# Reshaping a minibinder against ribonuclease VapC

The target is the bacterial ribonuclease VapC.

Target sequence: MIVADSNLIAYLLIPGDKSALADEVLLKDADWAVPLICRSEIRNILTLYMRHEGMSLAQARRTMEQAEVLWSSREFAVPSNDVLELTFHHNITAYDGEFVVLAKQLGVPFVTFDKPVRKAFPTLAITAEVFLNP

Starting binder, 76 residues: MSRRDRAISRREAIEEIAELKEAVAAVYEFYSSRIRRSGLSEGEKEKQIEILRELLRKVLDRQLKRILRRYRRALQ

Predicted structure:
């Protein structure tokens, strides 16, 4: 099991140059967990695709539905106090804190491209490339 | 060894994943549109959509395990 960041999910579901990388992560470990904030982050990513990349509303709806299937039974709430304690001690956003708290709670890697998070949690938060070639 | 158990290349595995993602999306669209157009209450519609997602996630898991087993066989 891994905790997947929103960009990794977007790479999996939106055809592009990093889709093959996301497919390899899925082949290695198909069990992707996400925090509740991931849903809002995917909506924001799709909004930017509609505004700047020519994605239609129909395409955005289809991609959102695929994401909702992907994390079905794998979407978790995290305790607010754990997120607040984490962000009190580390210079990361509360949004990123939800992913980190979930990964700690489940005892699994957080696969992410976010540099501030990987700097703050260098063992827990790793890139897709590091996950594939440990 | 059966035809379904044949080893596959990395390229073939990626193609099968792409086809699987499209198939799951198509099945979701078909059943979710019928649920949304039904005479069910909004609460029951949401319940049936969640059941659909869970069922499709199980199908996804099963098919990914089959693809992975065939790909791992090619690596042996």
């Amino acid at each position: 099991m891994i905790v997947a960041d929103s960009n990794l999910i977007a790479y999996l579901l939106i055809p592009g140059d990093k889709s093959a990388l996301a497919d390899e992560v899925l082949l290695k470990d198909a069990d992707w967990a996400v925090p509740l904030i991931c849903r809002s982050e995917i909506r924001n990513i799709l909004t930017l695709y509609m505004r700047h990349e020519g994605m239609s509303l129909a395409q955005a709806r289809r991609t959102m539905e695929q994401a909702e299937v992907l994390w079905s039974s794998r979407e978790f709430a995290v305790p607010s106090n754990d997120v607040l304690e984490l962000t009190f001690h580390h210079n990361i956003t509360a949004y990123d804190g939800e992913f980190v708290v979930l990964a700690k709670q489940l005892g699994v890697p957080f696969v992410t491209f976010d540099k501030p998070v990987r700097k703050a949690f260098p063992t827990l938060a790793i890139t897709a490339e590091v996950f594939l070639n440990p | 060894m059966s035809r379904r158990d044949r080893a596959i290349s990395r390229r073939e595995a990626i193609e099968e994943i792409a086809e699987l993602k499209e198939a799951v999306a198509a099945v979701y669209e078909f059943y979710s549109s019928r649920i949304r157009r039904s005479g069910l209450s909004e609460g029951e519609k949401e319940k049936q959509i969640e059941i659909l997602r869970e069922l499709l996630r199980k199908v996804l898991d099963r098919q990914l395990k089959r693809i992975l087993r065939r790909y791992r066989r090619a690596l042996q």

The structures and outcomes here all come from computational prediction, and none has been measured.

## 1. Aspartate 61 to valine

Owing to the change of aspartate 61 to valine, in the binder's second helix, the complex is predicted to weaken. Asp61 forms a salt bridge with the target's Arg74, which valine cannot do. The candidate has no reliably placed structure, so we cannot say what valine touches. The starting design remains the template, the best design so far.

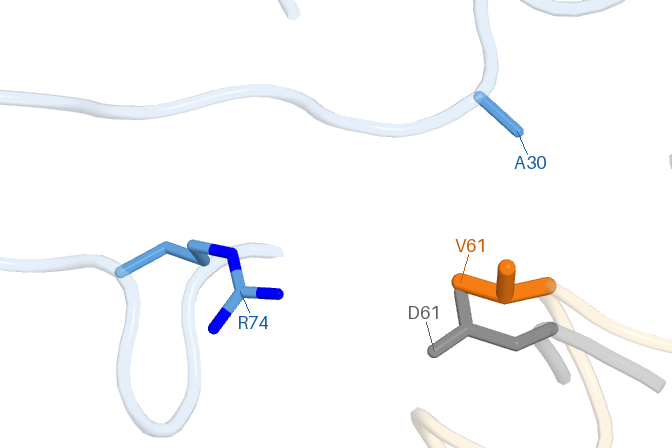
Aspartate 61 to valine near the target's Ala30 and Arg74, with the old side chain in gray, the new one in orange and target residues in blue. Here and below, any dashes link polar atoms that lie close in one sampled model; the discussion ignores those that don't recur across predictions.

## 2. Alanine 25 to serine

Changing alanine 25 to serine, in the first helix, is predicted to reduce affinity. Ala25 rests against the target's Gln66. With serine, the position of the binder becomes uncertain, leaving no contacts to explain why a small added hydroxyl should matter. We keep alanine.

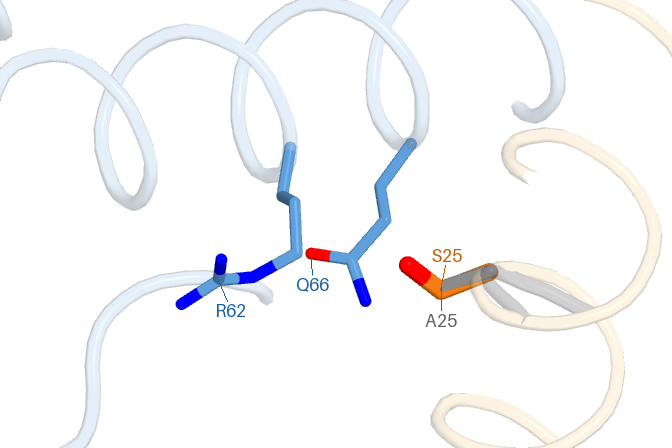
Alanine 25 to serine, with the target's Arg62 and Gln66.

## 3. Leucine 68 to histidine

Predicted affinity with leucine 68 changed to histidine is greatly improved. Late in the second helix, Leu68 lies against the target's Leu27. Histidine preserves that packing and adds a hydrogen bond to the Leu27 backbone. The site probably suits a side chain that can both cover a hydrophobic surface and meet a polar main chain. This candidate becomes the template.

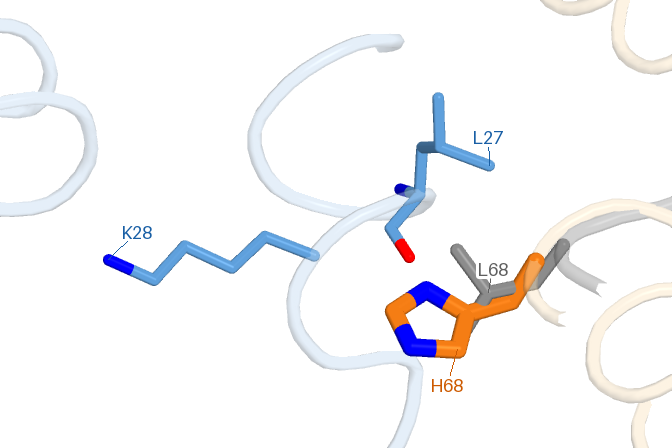
Leucine 68 to histidine, with the target's Leu27 and Lys28.

## 4. Leucine 64 to alanine

Next is leucine 64 to alanine, which gives a tighter predicted binder than the template. Leu64, in the second helix, presses against the target's Leu26 and Ala30, whereas alanine only grazes them and Leu27.

The contacts around it rearrange. The binder's Lys21 reaches the target's Leu26, the backbone of binder Glu54 hydrogen-bonds to target Ser72, and binder Arg57 trades a hydrogen bond to the Ala30 backbone for a salt bridge with target Asp31. The bridge from binder Asp61 to Arg74 is lost. Removing bulk may let the helices settle more comfortably. Ala64 is carried forward.

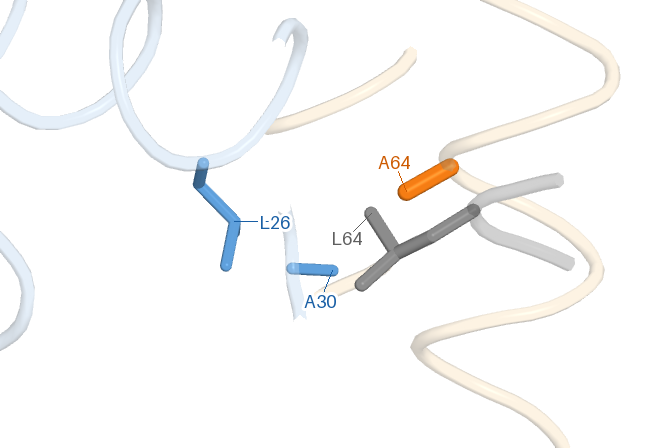
Leucine 64 to alanine, with the target's Leu26 and Ala30.

## 5. Isoleucine 14 to leucine

The isoleucine 14 to leucine variant is expected to bind more strongly than the template. Both side chains pack from the first helix against the target's Asp23 and Glu24, so the contacts do not explain the gain. Leucine generally favors a helix more than the beta-branched isoleucine does, which may contribute. Leu14 joins the template.

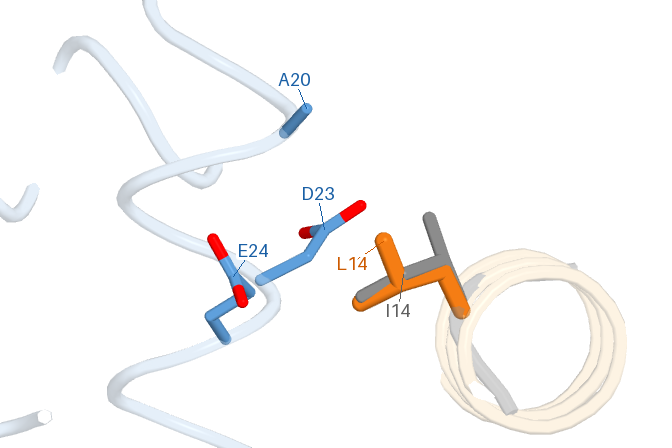
Isoleucine 14 to leucine, with the target's Ala20, Asp23 and Glu24.

## 6. Methionine 1 to leucine

With methionine 1 changed to leucine, modelled binding is on par with the template's. Neither residue makes a lasting contact with the target from the binder's N-terminal loop, so there is presumably little to gain or lose. Met1 stays.

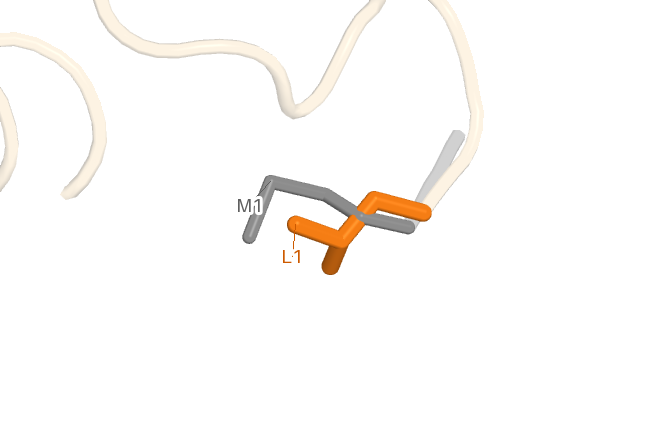
Methionine 1 to leucine, with no target residue close enough to draw.

## 7. Changes at positions 28, 60, 68 and 70

Owing to the combination of tyrosine 28 to phenylalanine, leucine 60 to asparagine, histidine 68 to arginine and arginine 70 to asparagine, the predicted complex weakens.

The binder's Phe28 lies on the target's Glu65 and Val69, as tyrosine does. Asn60 gives up leucine's light touch on the target's Leu26, Ala30 and Leu70. The binder's His68 by now packs against target Leu27 and Lys28 without a steady hydrogen bond; arginine keeps that packing and bonds to the Lys28 backbone. Binder position 70 has no stable contact either way.

Elsewhere, binder Ile17 replaces Lys21 on the target's Leu26 and binder Asp61 pairs with Arg74 again, while binder Arg57 loses its Asp31 salt bridge and its packing on Leu70. Those losses may matter, but no single change can be blamed, and none is kept.

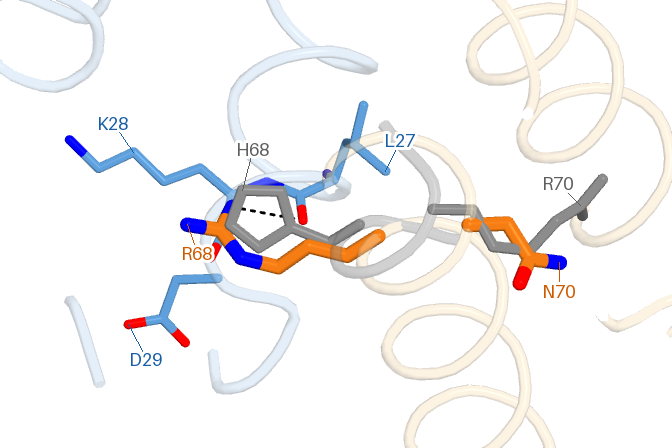
Histidine 68 to arginine and arginine 70 to asparagine, with the target's Leu27, Lys28 and Asp29.

## 8. Alanine 25 to serine

On the present template, alanine 25 to serine is predicted to be affinity-neutral. Serine sits against the target's Gln66 just as alanine does. The same change was unfavorable in the starting design, so perhaps a better-seated binder tolerates it more easily. With nothing gained, Ala25 remains.

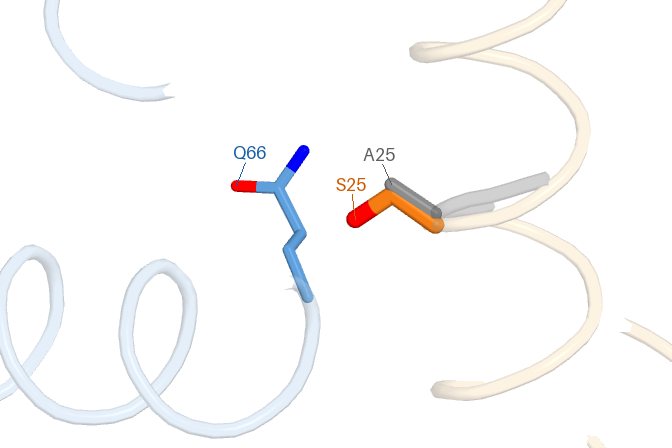
Alanine 25 to serine, with the target's Gln66.

## 9. Leucine 14 to arginine

Predicted affinity with leucine 14 changed to arginine is compromised. Leucine touches the target's Asp23 and Glu24, while arginine retains only Glu24. A positive charge looks attractive beside these acids, yet no salt bridge forms. The position seems to depend on shape more than charge, and we keep leucine.

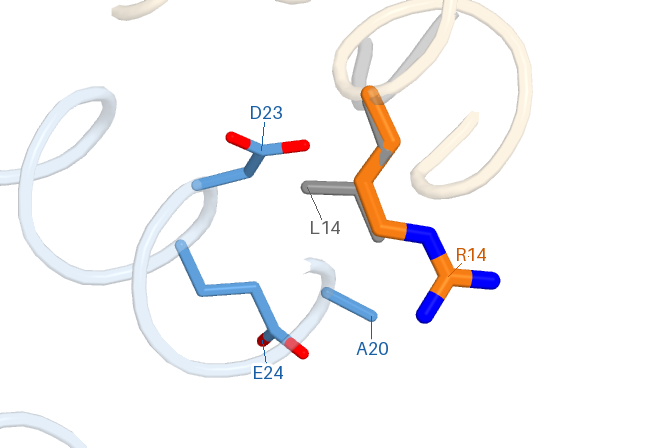
Leucine 14 to arginine, with the target's Ala20, Asp23 and Glu24.

## 10. Leucine 14 to tyrosine

Here the change is leucine 14 to tyrosine, and the result is a much looser predicted binder. Tyrosine packs against the target's Ala20 and Glu24 and hydrogen-bonds to Glu24, but abandons Asp23. The binder's Ala13 and Tyr71 also come off the target's Leu27, and binder Lys21 comes off Leu26.

The large ring probably disturbs the fit over this hydrophobic patch. New contacts from binder Asp61 to Ala30 and from binder His68 to the Leu27 backbone do not compensate. Leu14 stays.

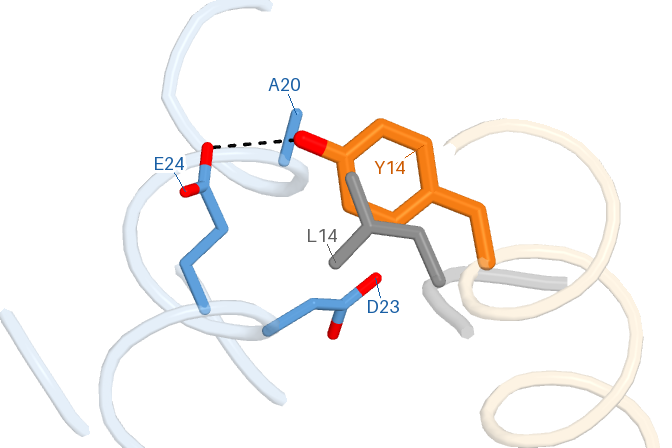
Leucine 14 to tyrosine, with the target's Ala20, Asp23 and Glu24.

## 11. Histidine 68 to arginine

The histidine 68 to arginine variant should, by prediction, bind about as well as the template. Arginine maintains the packing on the target's Leu27 and Lys28 and hydrogen-bonds to the backbone of both, while binder Ala13 loses touch with Leu27. Extra hydrogen bonds evidently need not bring a net gain. The result also suggests that Arg68 alone does not account for the decline in candidate 7. His68 is retained.

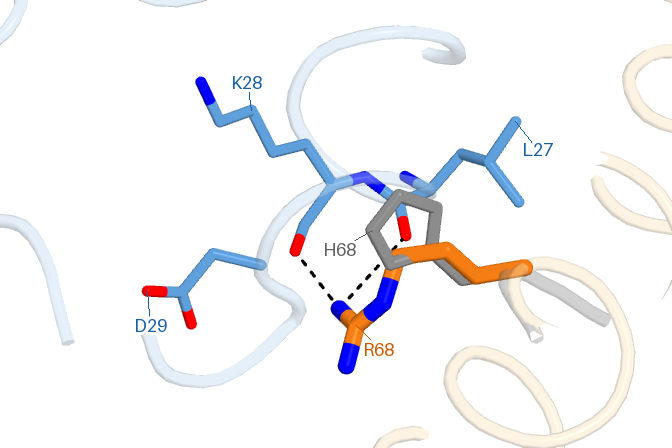
Histidine 68 to arginine, with the target's Leu27, Lys28 and Asp29.

## 12. Isoleucine 67 to glycine

When isoleucine 67 is changed to glycine, computed binding is weaker than the template's. Ile67 packs from the second helix against the target's Leu27, which glycine scarcely reaches, though binder Ile17 picks up a contact with Leu26. The likely costs are lost hydrophobic cover and glycine's poor helix propensity. We keep Ile67.

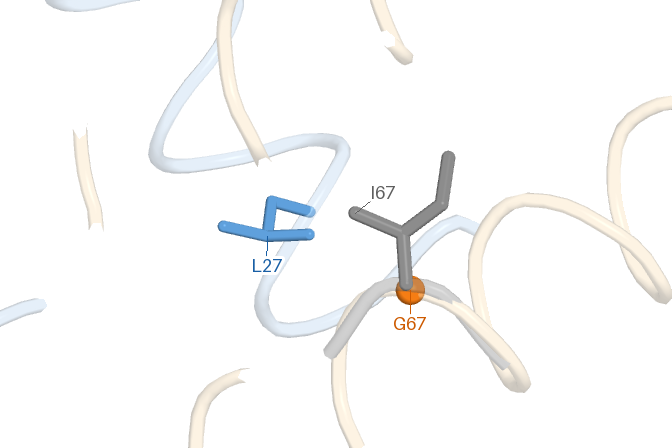
Isoleucine 67 to glycine, with the target's Leu27.

## 13. Leucine 60 to arginine

With leucine 60 changed to arginine, the complex is predicted to hold much as before. Leu60, in the second helix, only brushes the target's Leu26, Ala30 and Leu70. Arginine packs against Leu70 and hydrogen-bonds to its backbone. The binder also gains a salt bridge from Glu29 to target Arg62, a hydrogen bond from Arg57 to target Ser73, and packing from Asp61 onto target Ala30. It is unclear why these add up to no improvement. The template is unchanged.

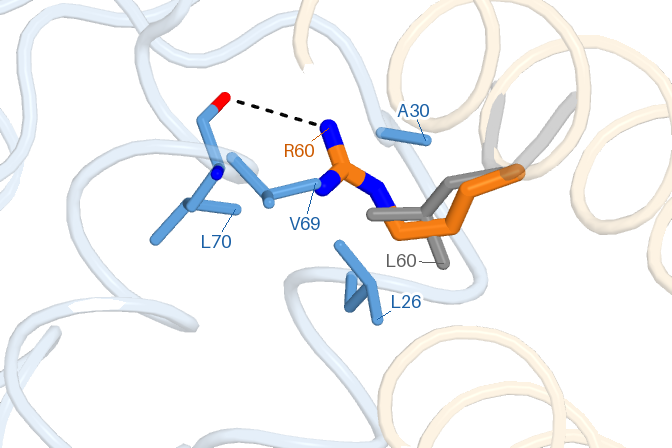
Leucine 60 to arginine, with the target's Leu26, Ala30, Val69 and Leu70.

## 14. Lysine 47 to arginine

Lysine 47 to arginine comes out as affinity-neutral in the prediction. This second-helix position has no persistent contact with the target in either form, and the charge is conserved, so the result is unsurprising. Lys47 stays.

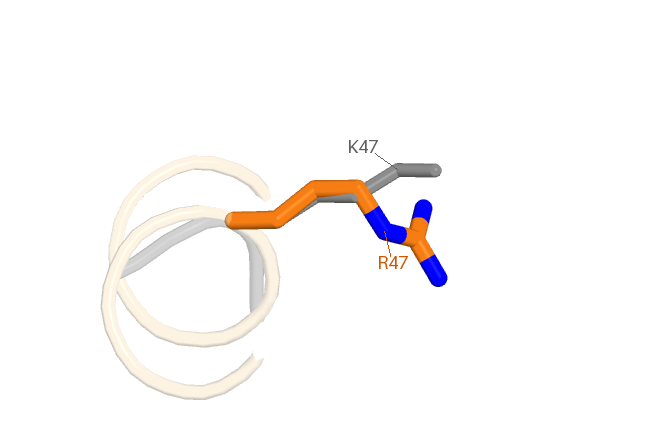
Lysine 47 to arginine, with no target residue near enough to show.

## 15. Arginine 57 to aspartate

Predicted affinity with arginine 57 changed to aspartate is severely compromised. From the second helix, Arg57 forms a salt bridge with the target's Asp31, hydrogen-bonds to the Ser72 backbone and packs against Leu70, Ser72 and Arg74.

Its closeness to the like-charged Arg74 might seem a flaw, and aspartate does form a salt bridge there. But the other contacts of this position disappear, and the binder adopts a different pose. Arginine's reach and charge probably anchor the helix in a way a short acid cannot. Arg57 is kept.

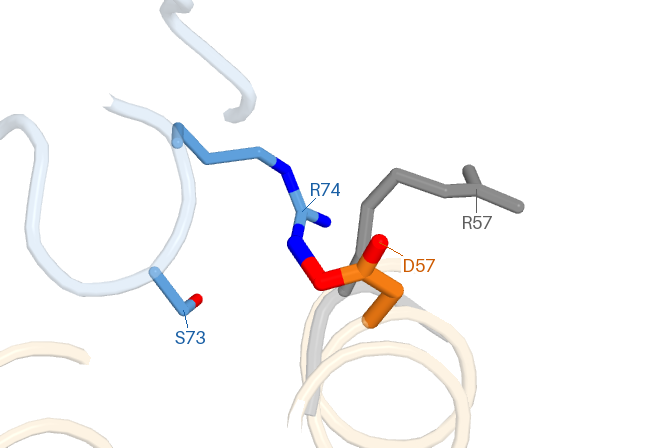
Arginine 57 to aspartate, with the old binder laid onto the new pose and the target's Ser73 and Arg74 drawn.

## 16. Changes at positions 14, 53, 57 and 68

This candidate combines leucine 14 to methionine, arginine 53 to isoleucine, arginine 57 to glutamine and histidine 68 to glutamine, and it is a far looser binder in the prediction.

Met14 keeps the target's Asp23 and Glu24 and adds Ala20. The binder's Gln68 preserves packing on target Leu27 and Lys28 and bonds to their backbones. Ile53 still lies on the target's Glu68 and Val69 but forfeits the salt bridge to Glu68. Gln57 touches target Val69 and Ser72 and hydrogen-bonds to Arg74, losing the Asp31 bridge and the Ser72 backbone bond. Meanwhile, binder Leu60 gains packing on target Leu70, binder Tyr28 leaves Val69, and binder Glu54 loses its bond to Ser72.

Removing the arginines is a plausible cause, in keeping with candidate 15, but the changes cannot be separated. None is adopted.

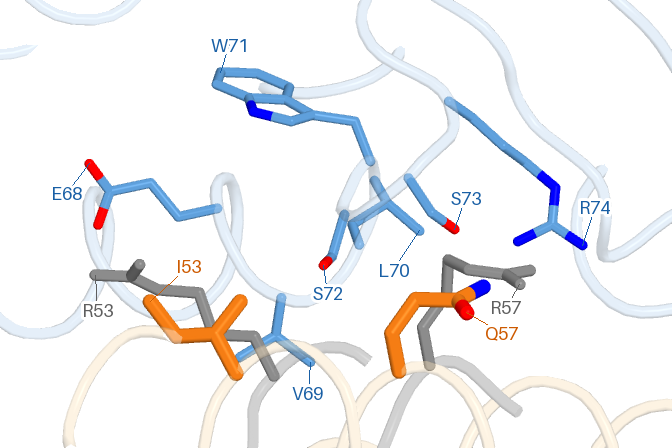
Arginine 57 to glutamine and arginine 53 to isoleucine, with the target's Glu68, Val69, Leu70, Ser72 and Arg74 among the residues drawn.

## 17. Changes at positions 5, 10, 18 and 61

The variant with aspartate 5 to asparagine, arginine 10 to lysine, alanine 18 to arginine and aspartate 61 to valine is expected to bind more strongly than the template.

Position 5, in the N-terminal loop, stays out of steady contact. In the first helix, Lys10 preserves arginine's salt bridge to the target's Glu24 and also packs against it, while Arg18 just reaches target Asp23, which alanine does not. Val61 packs on the target's Ala30, where aspartate only skims Ala30 and Asp31.

Valine 61 was unfavorable in candidate 1, but there it removed a salt bridge to Arg74 that this template already lacks, which may explain why it is now accommodated. The gain belongs to the group as a whole, and all the changes are carried forward.

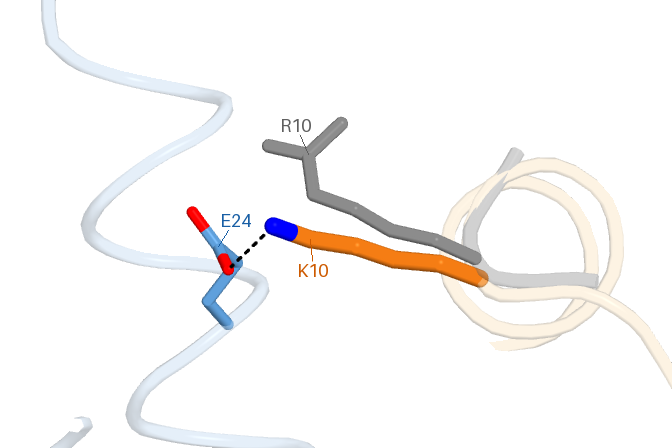
Arginine 10 to lysine, with the target's Glu24.

## What the predictions favor against VapC

Candidate 17 is the best design overall, with a confidently modelled interface and much stronger predicted binding than the start. It carries Asn5, Lys10, Leu14, Arg18, Val61, Ala64 and His68.

Final sequence: MSRRNRAISKREALEEIRELKEAVAAVYEFYSSRIRRSGLSEGEKEKQIEILRELLRKVLVRQAKRIHRRYRRALQ

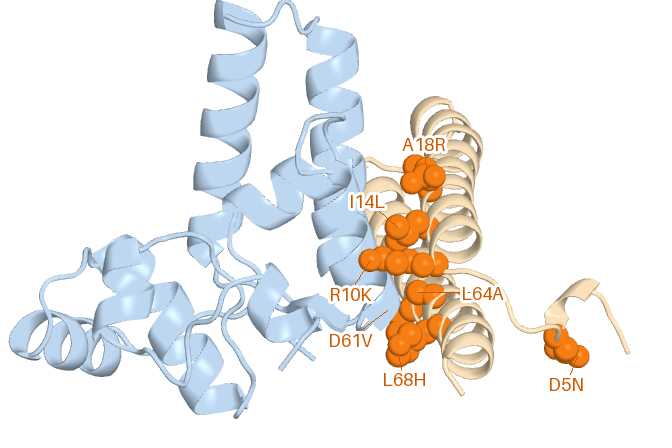
The final complex, with the target in pale blue, the binder in pale orange and side chains that differ from the start as orange spheres.

The predictions favor close cover of the target's Leu27, supplied by the binder's Ala13, Ile17, Ile67, His68 and Tyr71. Binder position 68 does well with a side chain that both packs and offers polar groups, histidine or arginine. Nearby, alanine is preferred to leucine at 64, and valine fits at 61 in the final setting. Leucine is the best residue tried at 14, against the target's Asp23 and Glu24.

Around that patch, the models pair long, positive side chains with the target's acids: binder Lys10 with Glu24, Lys21 with Asp23, Arg53 with Glu68 and Arg57 with Asp31. Arg57 has the clearest support, as the only one whose charge was tested by a single change. The binder's Ala25 and Tyr28 extend the interface over the target's Gln66, Glu65 and Val69, while its Glu50 and the backbone of Glu54 bond to target Ser72.

The predictions argue against an acid at binder position 57, arginine or tyrosine at 14, and glycine at 67. They also give little reward for added hydrogen bonds alone, especially when these come at the expense of packing over the target's Leu26 and Leu27.